The site on this Flavobacterium helix-turn-helix transcriptional regulator poses a mixed chemical problem. Its helices place hydrophobic side chains among charged ones, and a short loop between them exposes polar backbone. A binder has to cover the greasy parts while compensating any polar groups it takes away from water.

Target sequence: MLFFRWWHFYCVKELDEIEIVKSVGNKVRETRILRGLSQATLSYDANIPKNQVGRIERGEISTSIITLFKICKALDIQIQELFI

Starting nanobody (VHH) sequence: QVQLQESGGGLVQPGGSLTLSCAASGYTDSITIMGWFRQAPGKENEGVAAIIIGDGYLTYADSVKGRFTISRDNAKDTVYLRMNSLKPEDTAIYYCASETDDNDSPEGWDYWGQGTQVTVSS

In silico complex, binder last:
């Protein structure tokens, strides 16, 4: 019983983190696409390597709040829009 | 090089439907995204819908969600925009556009069609 509760807690936390990273990445990608920006454009405007932009958009890495802030400034959105 | 050709524009009554198509030719294997943008008189160009070629991910502007559907025929390198429940504010020139995997331009997507007019008027 105690082992089962421990495993459940661990599995749920990891799933939530993966979902958040994917959701933020999708929002960045959708906003960029609808603005007609390339990944190169966003990379240049946010001062972030192009391959890192791609990884963030695909949810392949988590990133810092500062990096997200740079992206939001380049996209002209507020950071809380990444979480809605 | 990639060339994009739109078709299917026209005049339609409010509440009506149109389907736009965009045929891609040239080095189409390098295309990573295809999509539709529109520009109404006196307004800025805005994104309408797009499809990511690799994983098929779809995105839509909030103003068209539930009314417009983007789809792609992989065999023909053609994307479609099915527009239902059209409103007067949908009146614009619609442009097909694509981004390729080697696009280094800081100015945006690298290939654009010549546009097709959609007019929604009674």
């Amino acid at each position: 019983m105690l082992f089962f509760r421990w495993w459940h807690f661990y599995c749920v936390k990891e799933l939530d983190e993966i979902e958040i990273v994917k959701s933020v990445g999708n929002k960045v990608r959708e906003t960029r696409i609808l603005r007609g920006l390339s990944q190169a454009t966003l990379s240049y405007d946010a001062n972030i390597p192009k391959n890192q932009v791609g990884r963030i958009e695909r949810g392949e890495i988590s990133t810092s709040i500062i990096t997200l802030f740079k992206i939001c400034k380049a996209l002209d959105i507020q950071i809380q829009e990444l979480f809605i | 090089q990639v060339q994009l050709q739109e078709s299917g524009g026209g005049l339609v009554q409010p509440g009506g439907s149109l389907t736009l198509s965009c045929a891609a030719s040239g080095y189409t294997d390098s295309i990573t995204i295809m999509g539709w943008f529109r520009q109404a008189p006196g307004k800025e160009n805005e994104g309408v819908a797009a499809i990511i070629i690799g994983d098929g991910y779809l995105t839509y502007a909030d103003s068209v969600k539930g009314r417009f559907t983007i789809s792609r025929d992989n065999a023909k390198d053609t994307v479609y925009l099915r527009m239902n429940s059209l409103k007067p504010e949908d009146t614009a020139i619609y442009y097909c556009a694509s981004e390729t995997d080697d696009n280094d331009s800081p100015e945006g997507w690298d290939y654009w069609g010549q546009g097709t007019q959609v007019t929604v008027s009674s």

All structures and binding effects here are computed estimates, untested by experiment. Numbering runs sequentially along each chain and follows no antibody scheme. Each candidate is built from, and compared with, the baseline, meaning the best design so far.

## Candidate 1: Asp55Val

Asp55, in the binder's CDR2, only grazes target Arg29. If it becomes valine, the complex is predicted to form far less readily. No reliable binding arrangement emerges, suggesting that a negative charge near the arginine matters even with little direct contact.

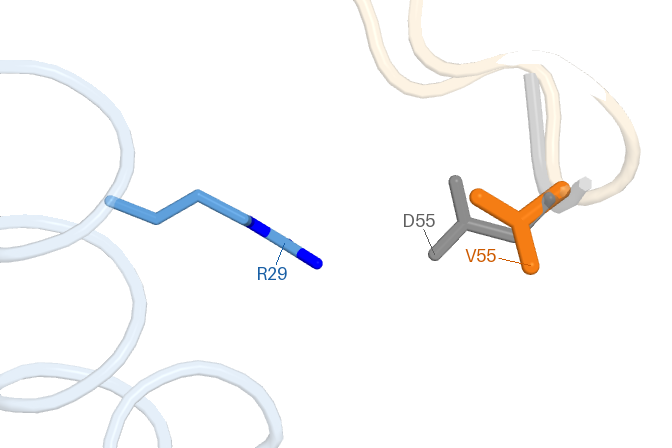
Asp55Val overlaid on the baseline pose near target Arg29, with the old side chain gray, the new one orange and target residues blue. In every panel, a dashed line is a polar contact in that particular model; some don't hold up in repeat predictions, and the text doesn't count them.

## Candidate 2: Glu99Tyr, Ser105Ala, Gly108Pro

In CDR3, Glu99 rests against target Ser38. The Ser105 backbone hydrogen-bonds to target Ser38 and Thr41, and the Gly108 backbone to Thr41. The prediction for these replacements is greatly weakened binding, with no dependable pose. Proline may disrupt backbone bonding, or tyrosine may crowd the site, but their effects cannot be separated.

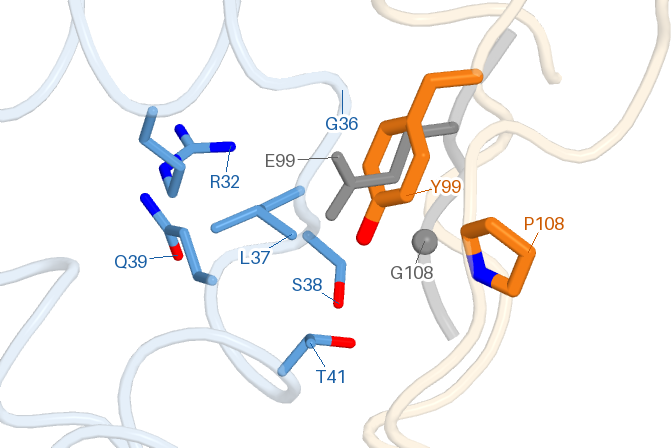
Glu99Tyr and Gly108Pro near target Arg32, Ser38 and Thr41.

## Candidate 3: Ala50Pro, Tyr57Asp, Asp104Phe

Binder Tyr57 lies across target Asn26, Arg29 and Glu30, hydrogen-bonding to the last. Ala50 brushes target Ile33, and Asp104 brushes target Ala40 and Lys50. With this trio, modelled binding suffers badly and the placement becomes uncertain. One plausible cause is that Asp57 removes a broad ring and puts negative charge beside Glu30.

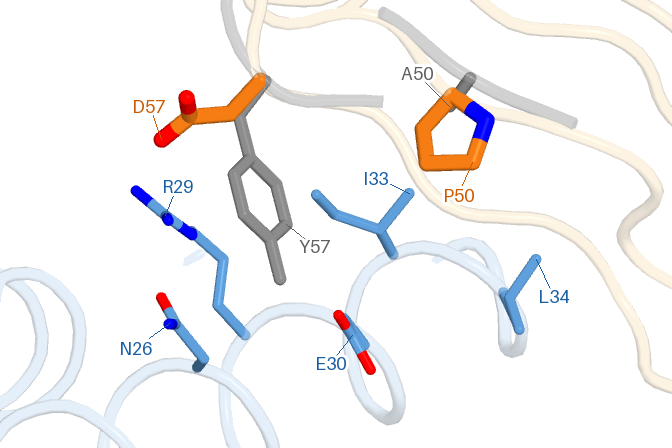
Tyr57Asp and Ala50Pro overlaid on the baseline pose near target Arg29, Glu30 and Ile33.

## Candidate 4: Asp55Asn, Glu99Ser

These replacements neutralize Asp55, near target Arg29, and Glu99, against target Ser38. They are flagged for a large predicted affinity loss. No convincing complex appears, perhaps because this arginine-bearing surface favors acidic partners.

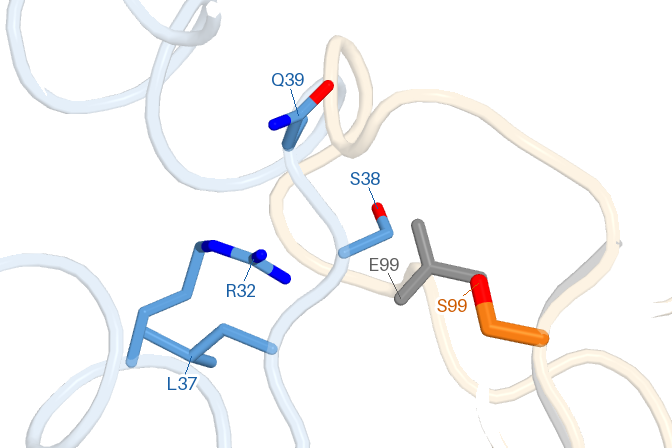
Glu99Ser overlaid on the baseline pose near target Arg32, Ser38 and Gln39.

## Candidate 5: Ile33Val

The binder's Ile33, in CDR1, sits against the target's own Ile33, and valine shortens it by one carbon. This variant is predicted to perform better than the baseline and takes its place.

Val33 touches the target isoleucine only lightly. Elsewhere, the binder's Asn103 backbone gains a hydrogen bond to target Lys50, while Ser105 loses its bond to target Thr41. The smaller side chain may let CDR3 settle differently, though the local contact alone does not explain the gain.

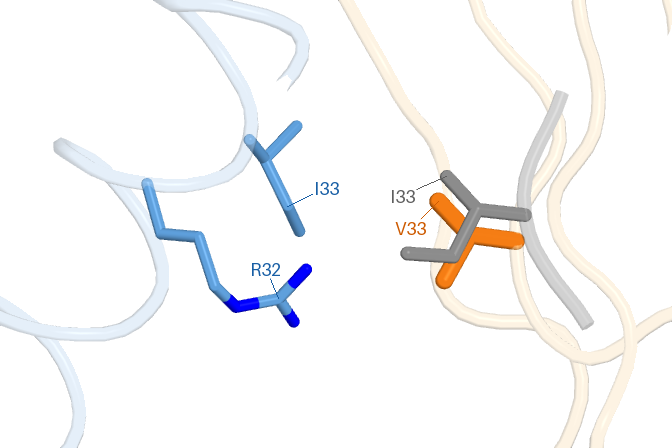
Binder Ile33Val beside target Arg32 and Ile33.

## Candidate 6: Ile52Thr, Pro106Gly, Gly108Ser

Binder Ile52 leans on target Arg29. The backbones of Pro106 and Gly108 hydrogen-bond to target Thr41, and the proline also meets target Tyr44. If the binder takes all three replacements, the complex is expected to form far more readily, so all are carried forward.

Thr52 skims target Arg29 and Ile33, and Ser108 skims the target's Gly36–Ser38 loop. The backbones of Gly106 and Glu107 now bond to target Ser38 in place of Ser105, with Glu107 also pairing main chain to main chain. Binder Thr59 gains contact with target Ile33. Removing proline's constraint may allow this fit, although no replacement is tested alone.

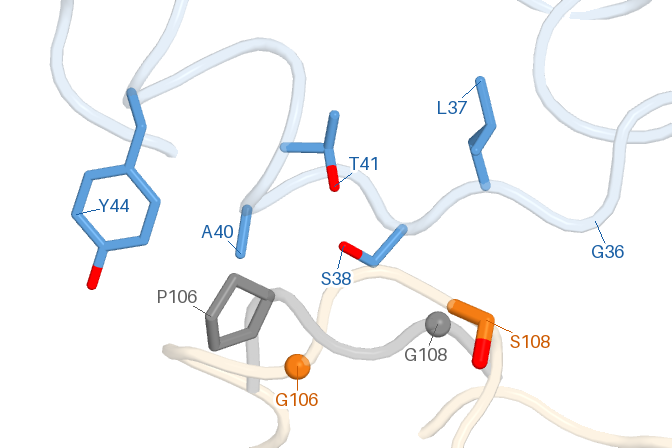
Pro106Gly and Gly108Ser near target Ser38, Thr41 and Tyr44.

## Candidate 7: Asp55Asn, Asp104Ala

In the new baseline, Asp55 forms a salt bridge with target Arg29. Asp104 forms another with target Lys50, and its backbone bonds to target Tyr44. The computed verdict on replacing both is much weaker binding. The binder finds no trustworthy pose, consistent with losing the charges that support those bridges.

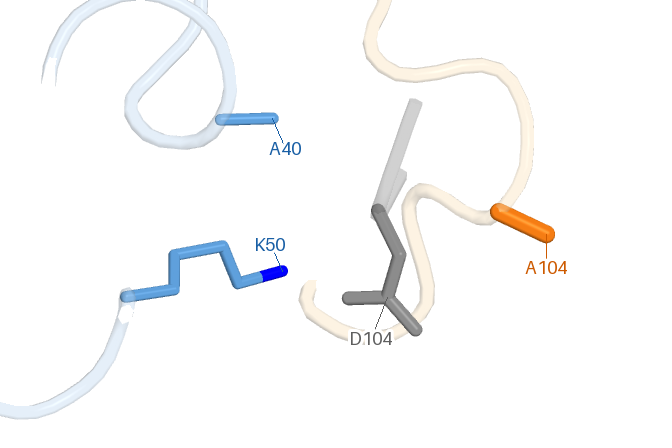
Asp104Ala overlaid on the baseline pose near target Ala40 and Lys50.

## Candidate 8: Thr52Leu, Thr59Ala, Ser108Asp

Binder Thr59 nestles against target Glu30, Ile33 and Leu34. Thr52 lightly meets target Arg29 and Ile33, as Ser108 does the target loop. Here predicted binding suffers severely, leaving no clear contacts to inspect. Alanine may leave a gap, and aspartate may sit poorly beside backbone carbonyls.

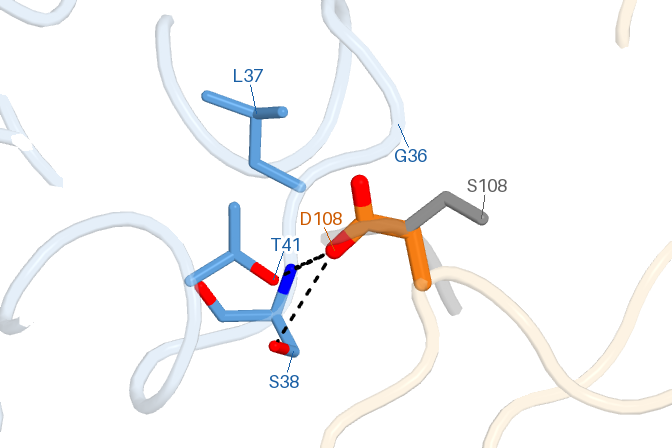
Ser108Asp near target Gly36, Leu37, Ser38 and Thr41.

## Candidate 9: Thr52Val, Ser105Tyr, Trp109Tyr

Binder Trp109 covers target Ile33, Gly36 and Leu37 and hydrogen-bonds to the backbone of the latter two. Thr52 grazes target Arg29 and Ile33, and Ser105 grazes target Ala40 and Tyr44. The model signals a large affinity loss and gives no firm pose. Added bulk at 105 or altered hydrogen bonding at 52 or 109 could be responsible.

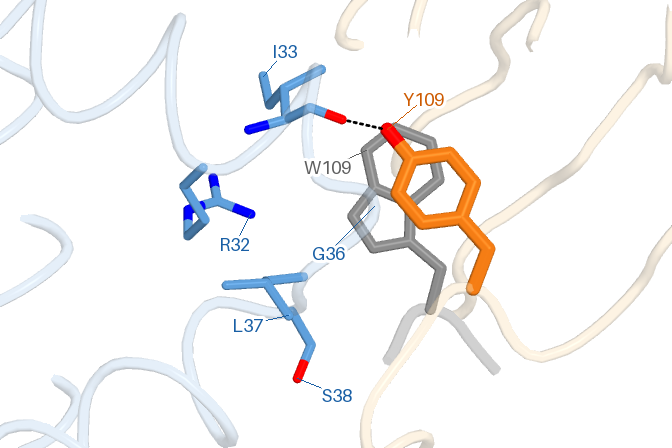
Trp109Tyr near target Ile33, Gly36 and Leu37.

## Candidate 10: Ala50Val, Asp101Thr, Glu107Asp

Ala50 sits at the edge of target Ile33. Through their backbones, Asp101 bonds to target Lys50 and Glu107 to target Ser38 and Thr41. This variant is predicted to fare far worse than the baseline, with its position unresolved. Backbone bonds could in principle survive these swaps, so crowding at 50 or an altered CDR3 shape may be the cause.

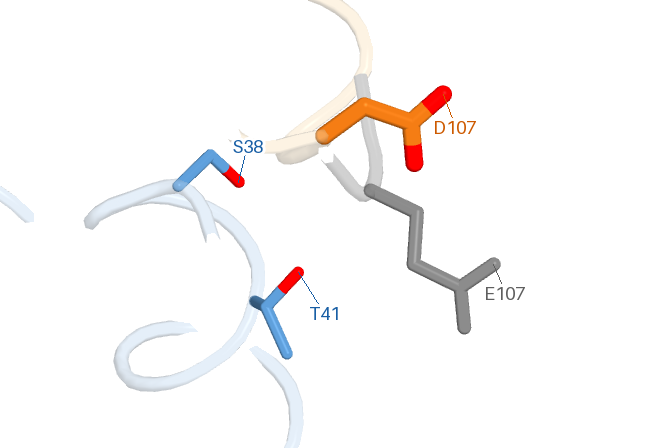
Glu107Asp overlaid on the baseline pose near target Ser38 and Thr41.

## Candidate 11: Tyr57Trp, Asp104Glu, Trp109Gly

Tyr57 lies along the target helix bearing Glu30, Asp104 pairs with target Lys50, and Trp109 covers target Ile33 and the adjoining loop. If all three change, the modelled complex forms far less readily and lacks a credible arrangement. Deleting the ring at 109 is a likely contributor, though the larger residues at 57 and 104 may also fit poorly.

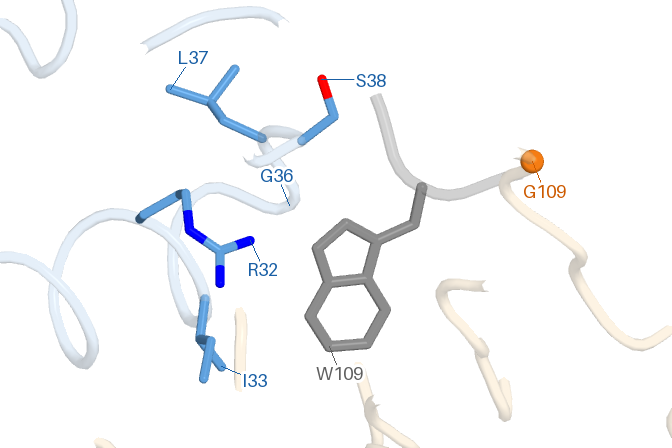
Trp109Gly overlaid on the baseline pose near target Ile33, Gly36 and Leu37.

## Candidate 12: Ser105Trp, Gly106Ser, Ser108Thr

Ser105 brushes target Ala40 and Tyr44, the Gly106 backbone bonds to target Ser38, and Ser108 skirts the target loop. The prediction for enlarging all three is weakened binding.

Trp105 finds no lasting partner, while the Ser106 backbone bonds to target Ser38 and Thr41, and Thr108 to the backbone of target Gly36. However, binder Glu99 loses its salt bridge with target Arg32 and its bond to the target's Gln39 backbone, and Asn103 lets go of target Lys50. These losses seem to outweigh the local gains.

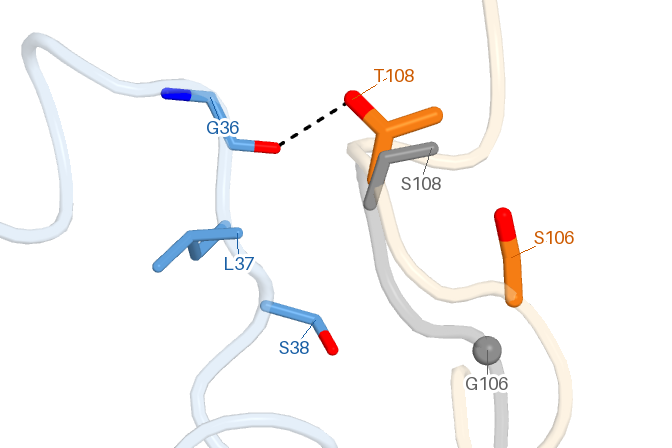
Gly106Ser and Ser108Thr beside target Gly36, Leu37 and Ser38.

## Candidate 13: Tyr57Arg, Trp109Ile

Tyr57 contacts target Asn26, Arg29 and Glu30, while Trp109 contacts target Ile33, Gly36 and Leu37. With both rings replaced, computed binding suffers greatly and no pose is well supported. Arginine may be repelled by Arg29, and branched isoleucine may be a poor substitute for a flat ring.

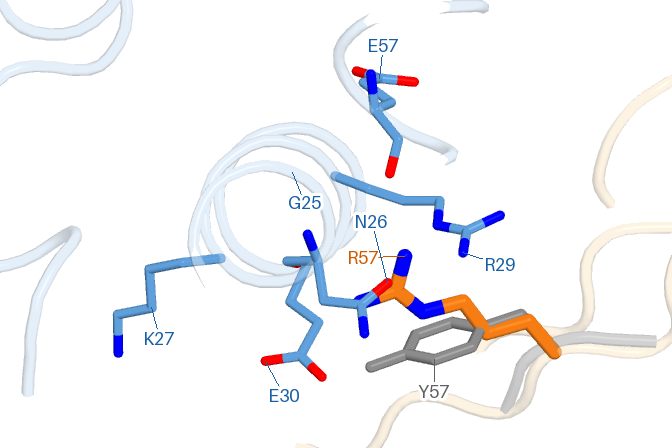
Tyr57Arg overlaid on the baseline pose near target Asn26, Arg29 and Glu30.

## Candidate 14: Asp101Gln, Glu107Leu

Both original residues bond through their backbones, Asp101 to target Lys50 and Glu107 to target Ser38 and Thr41. This pair of replacements is flagged for a predicted affinity loss.

Gln101 scarcely reaches Lys50. Leu107 keeps the Thr41 bond but loses those to Ser38, while the binder's Gly106 backbone gains a bond to Thr41. The side chains probably influence where the backbone lies, even when they do not make the bonds themselves.

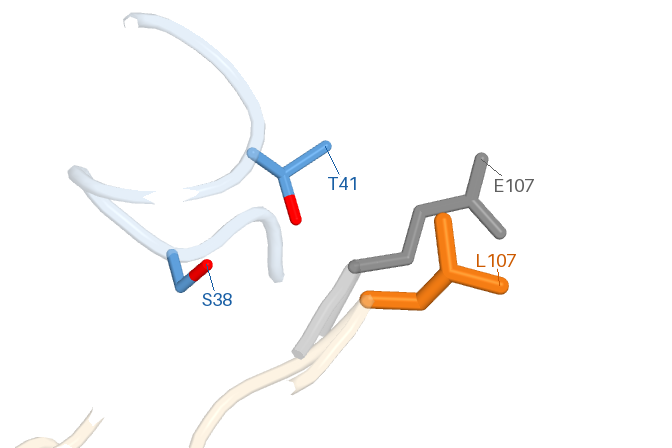
Glu107Leu near target Ser38 and Thr41.

## Candidate 15: Asn103His, Ser108Trp

The Asn103 backbone bonds to target Lys50, and Ser108 makes glancing contact with the target loop. In the model, this variant performs far worse than the baseline.

Trp108 settles against target Gly36, but His103 has no persistent contact, and binder Asp101 and Asp104 also lose hold of Lys50. Either replacement could be displacing the stretch of CDR3 around that lysine.

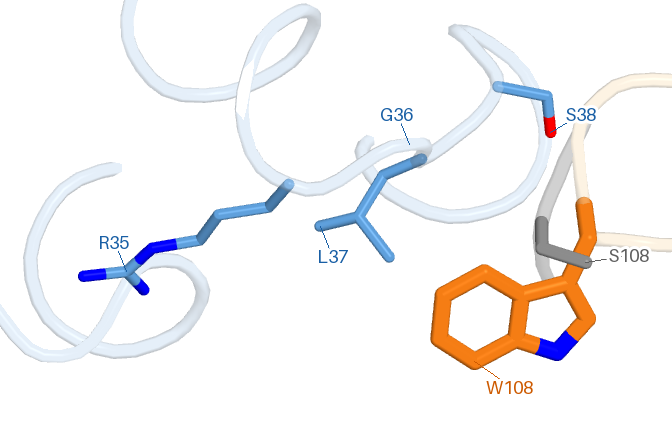
Ser108Trp near target Arg35, Gly36, Leu37 and Ser38.

## Candidate 16: Asp101Ser, Trp109Phe

The Asp101 backbone bonds to target Lys50. Trp109 covers target Ile33, Gly36 and Leu37, pairs its backbone with Gly36, and donates a side-chain hydrogen bond to the Leu37 backbone. If both are replaced, the complex is predicted to form more readily, and this becomes the baseline.

Ser101 keeps the Lys50 bond. Phe109 retains the packing and the Gly36 pairing but gives up the Leu37 bond, which therefore looks dispensable. A compact, nonpolar ring may fit more easily, but the contacts do not explain the gain or show which replacement supplies it.

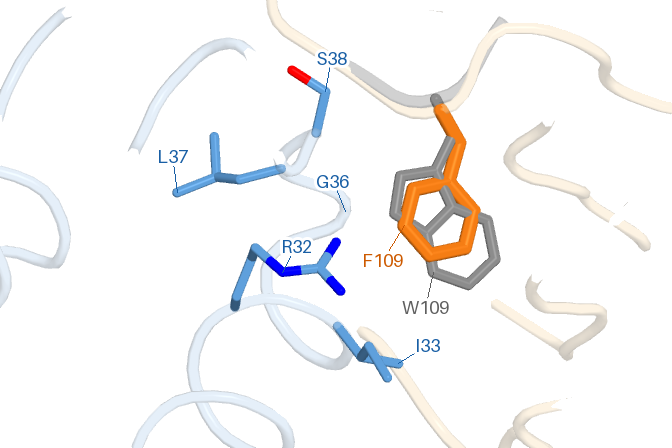
Trp109Phe near target Ile33, Gly36 and Leu37.

## Candidate 17: Thr52Ile

Thr52 lightly touches target Arg29 and Ile33, and this replacement restores the starting residue. The computed call is sharply weakened binding, with no reliable pose. Earlier baselines accommodate isoleucine, so the preference for smaller, polar threonine appears to depend on the other replacements now present.

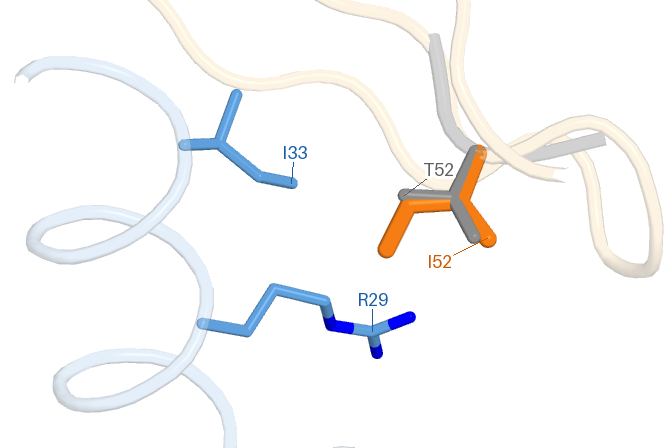
Thr52Ile overlaid on the baseline pose near target Arg29 and Ile33.

## What the predictions favor

The best design is candidate 16, predicted to bind far better than the start and modelled with a confident interface. It carries Ile33Val, Ile52Thr, Asp101Ser, Pro106Gly, Gly108Ser and Trp109Phe.

Final sequence: QVQLQESGGGLVQPGGSLTLSCAASGYTDSITVMGWFRQAPGKENEGVAAITIGDGYLTYADSVKGRFTISRDNAKDTVYLRMNSLKPEDTAIYYCASETSDNDSGESFDYWGQGTQVTVSS

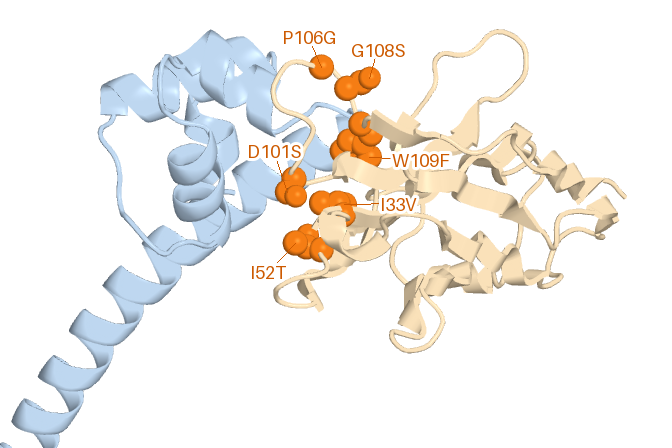
The final complex, with the target pale blue, the binder pale orange and side chains that differ from the start as orange spheres.

The predictions favor a compact cover over target Ile33 and its neighbors, with valine at binder position 33, threonine at 52 and 59, and phenylalanine at 109. Binder Tyr57 supplies a ring along the helix and a hydrogen bond to target Glu30. In the framework, Phe37 meets target Gly36, and Gly47 pairs with the backbone of target Leu34.

Around this center, they favor acidic residues at binder positions 55, 99 and 104, facing target Arg29, Arg32 and Lys50 respectively. CDR3 does best with small residues at 106 and 108, in a shape that presents the backbone of 106 and 107 to target Ser38 and that of 101 and 103 to Lys50.

The clearest replacements to avoid are valine at 55 and, in the remodelled binder, isoleucine at 52. Combined replacements also argue against neutralizing the salt-bridging acids, removing the rings at 57 and 109, or adding bulk at 105 and 108, where a new local contact can come at the expense of the surrounding polar network.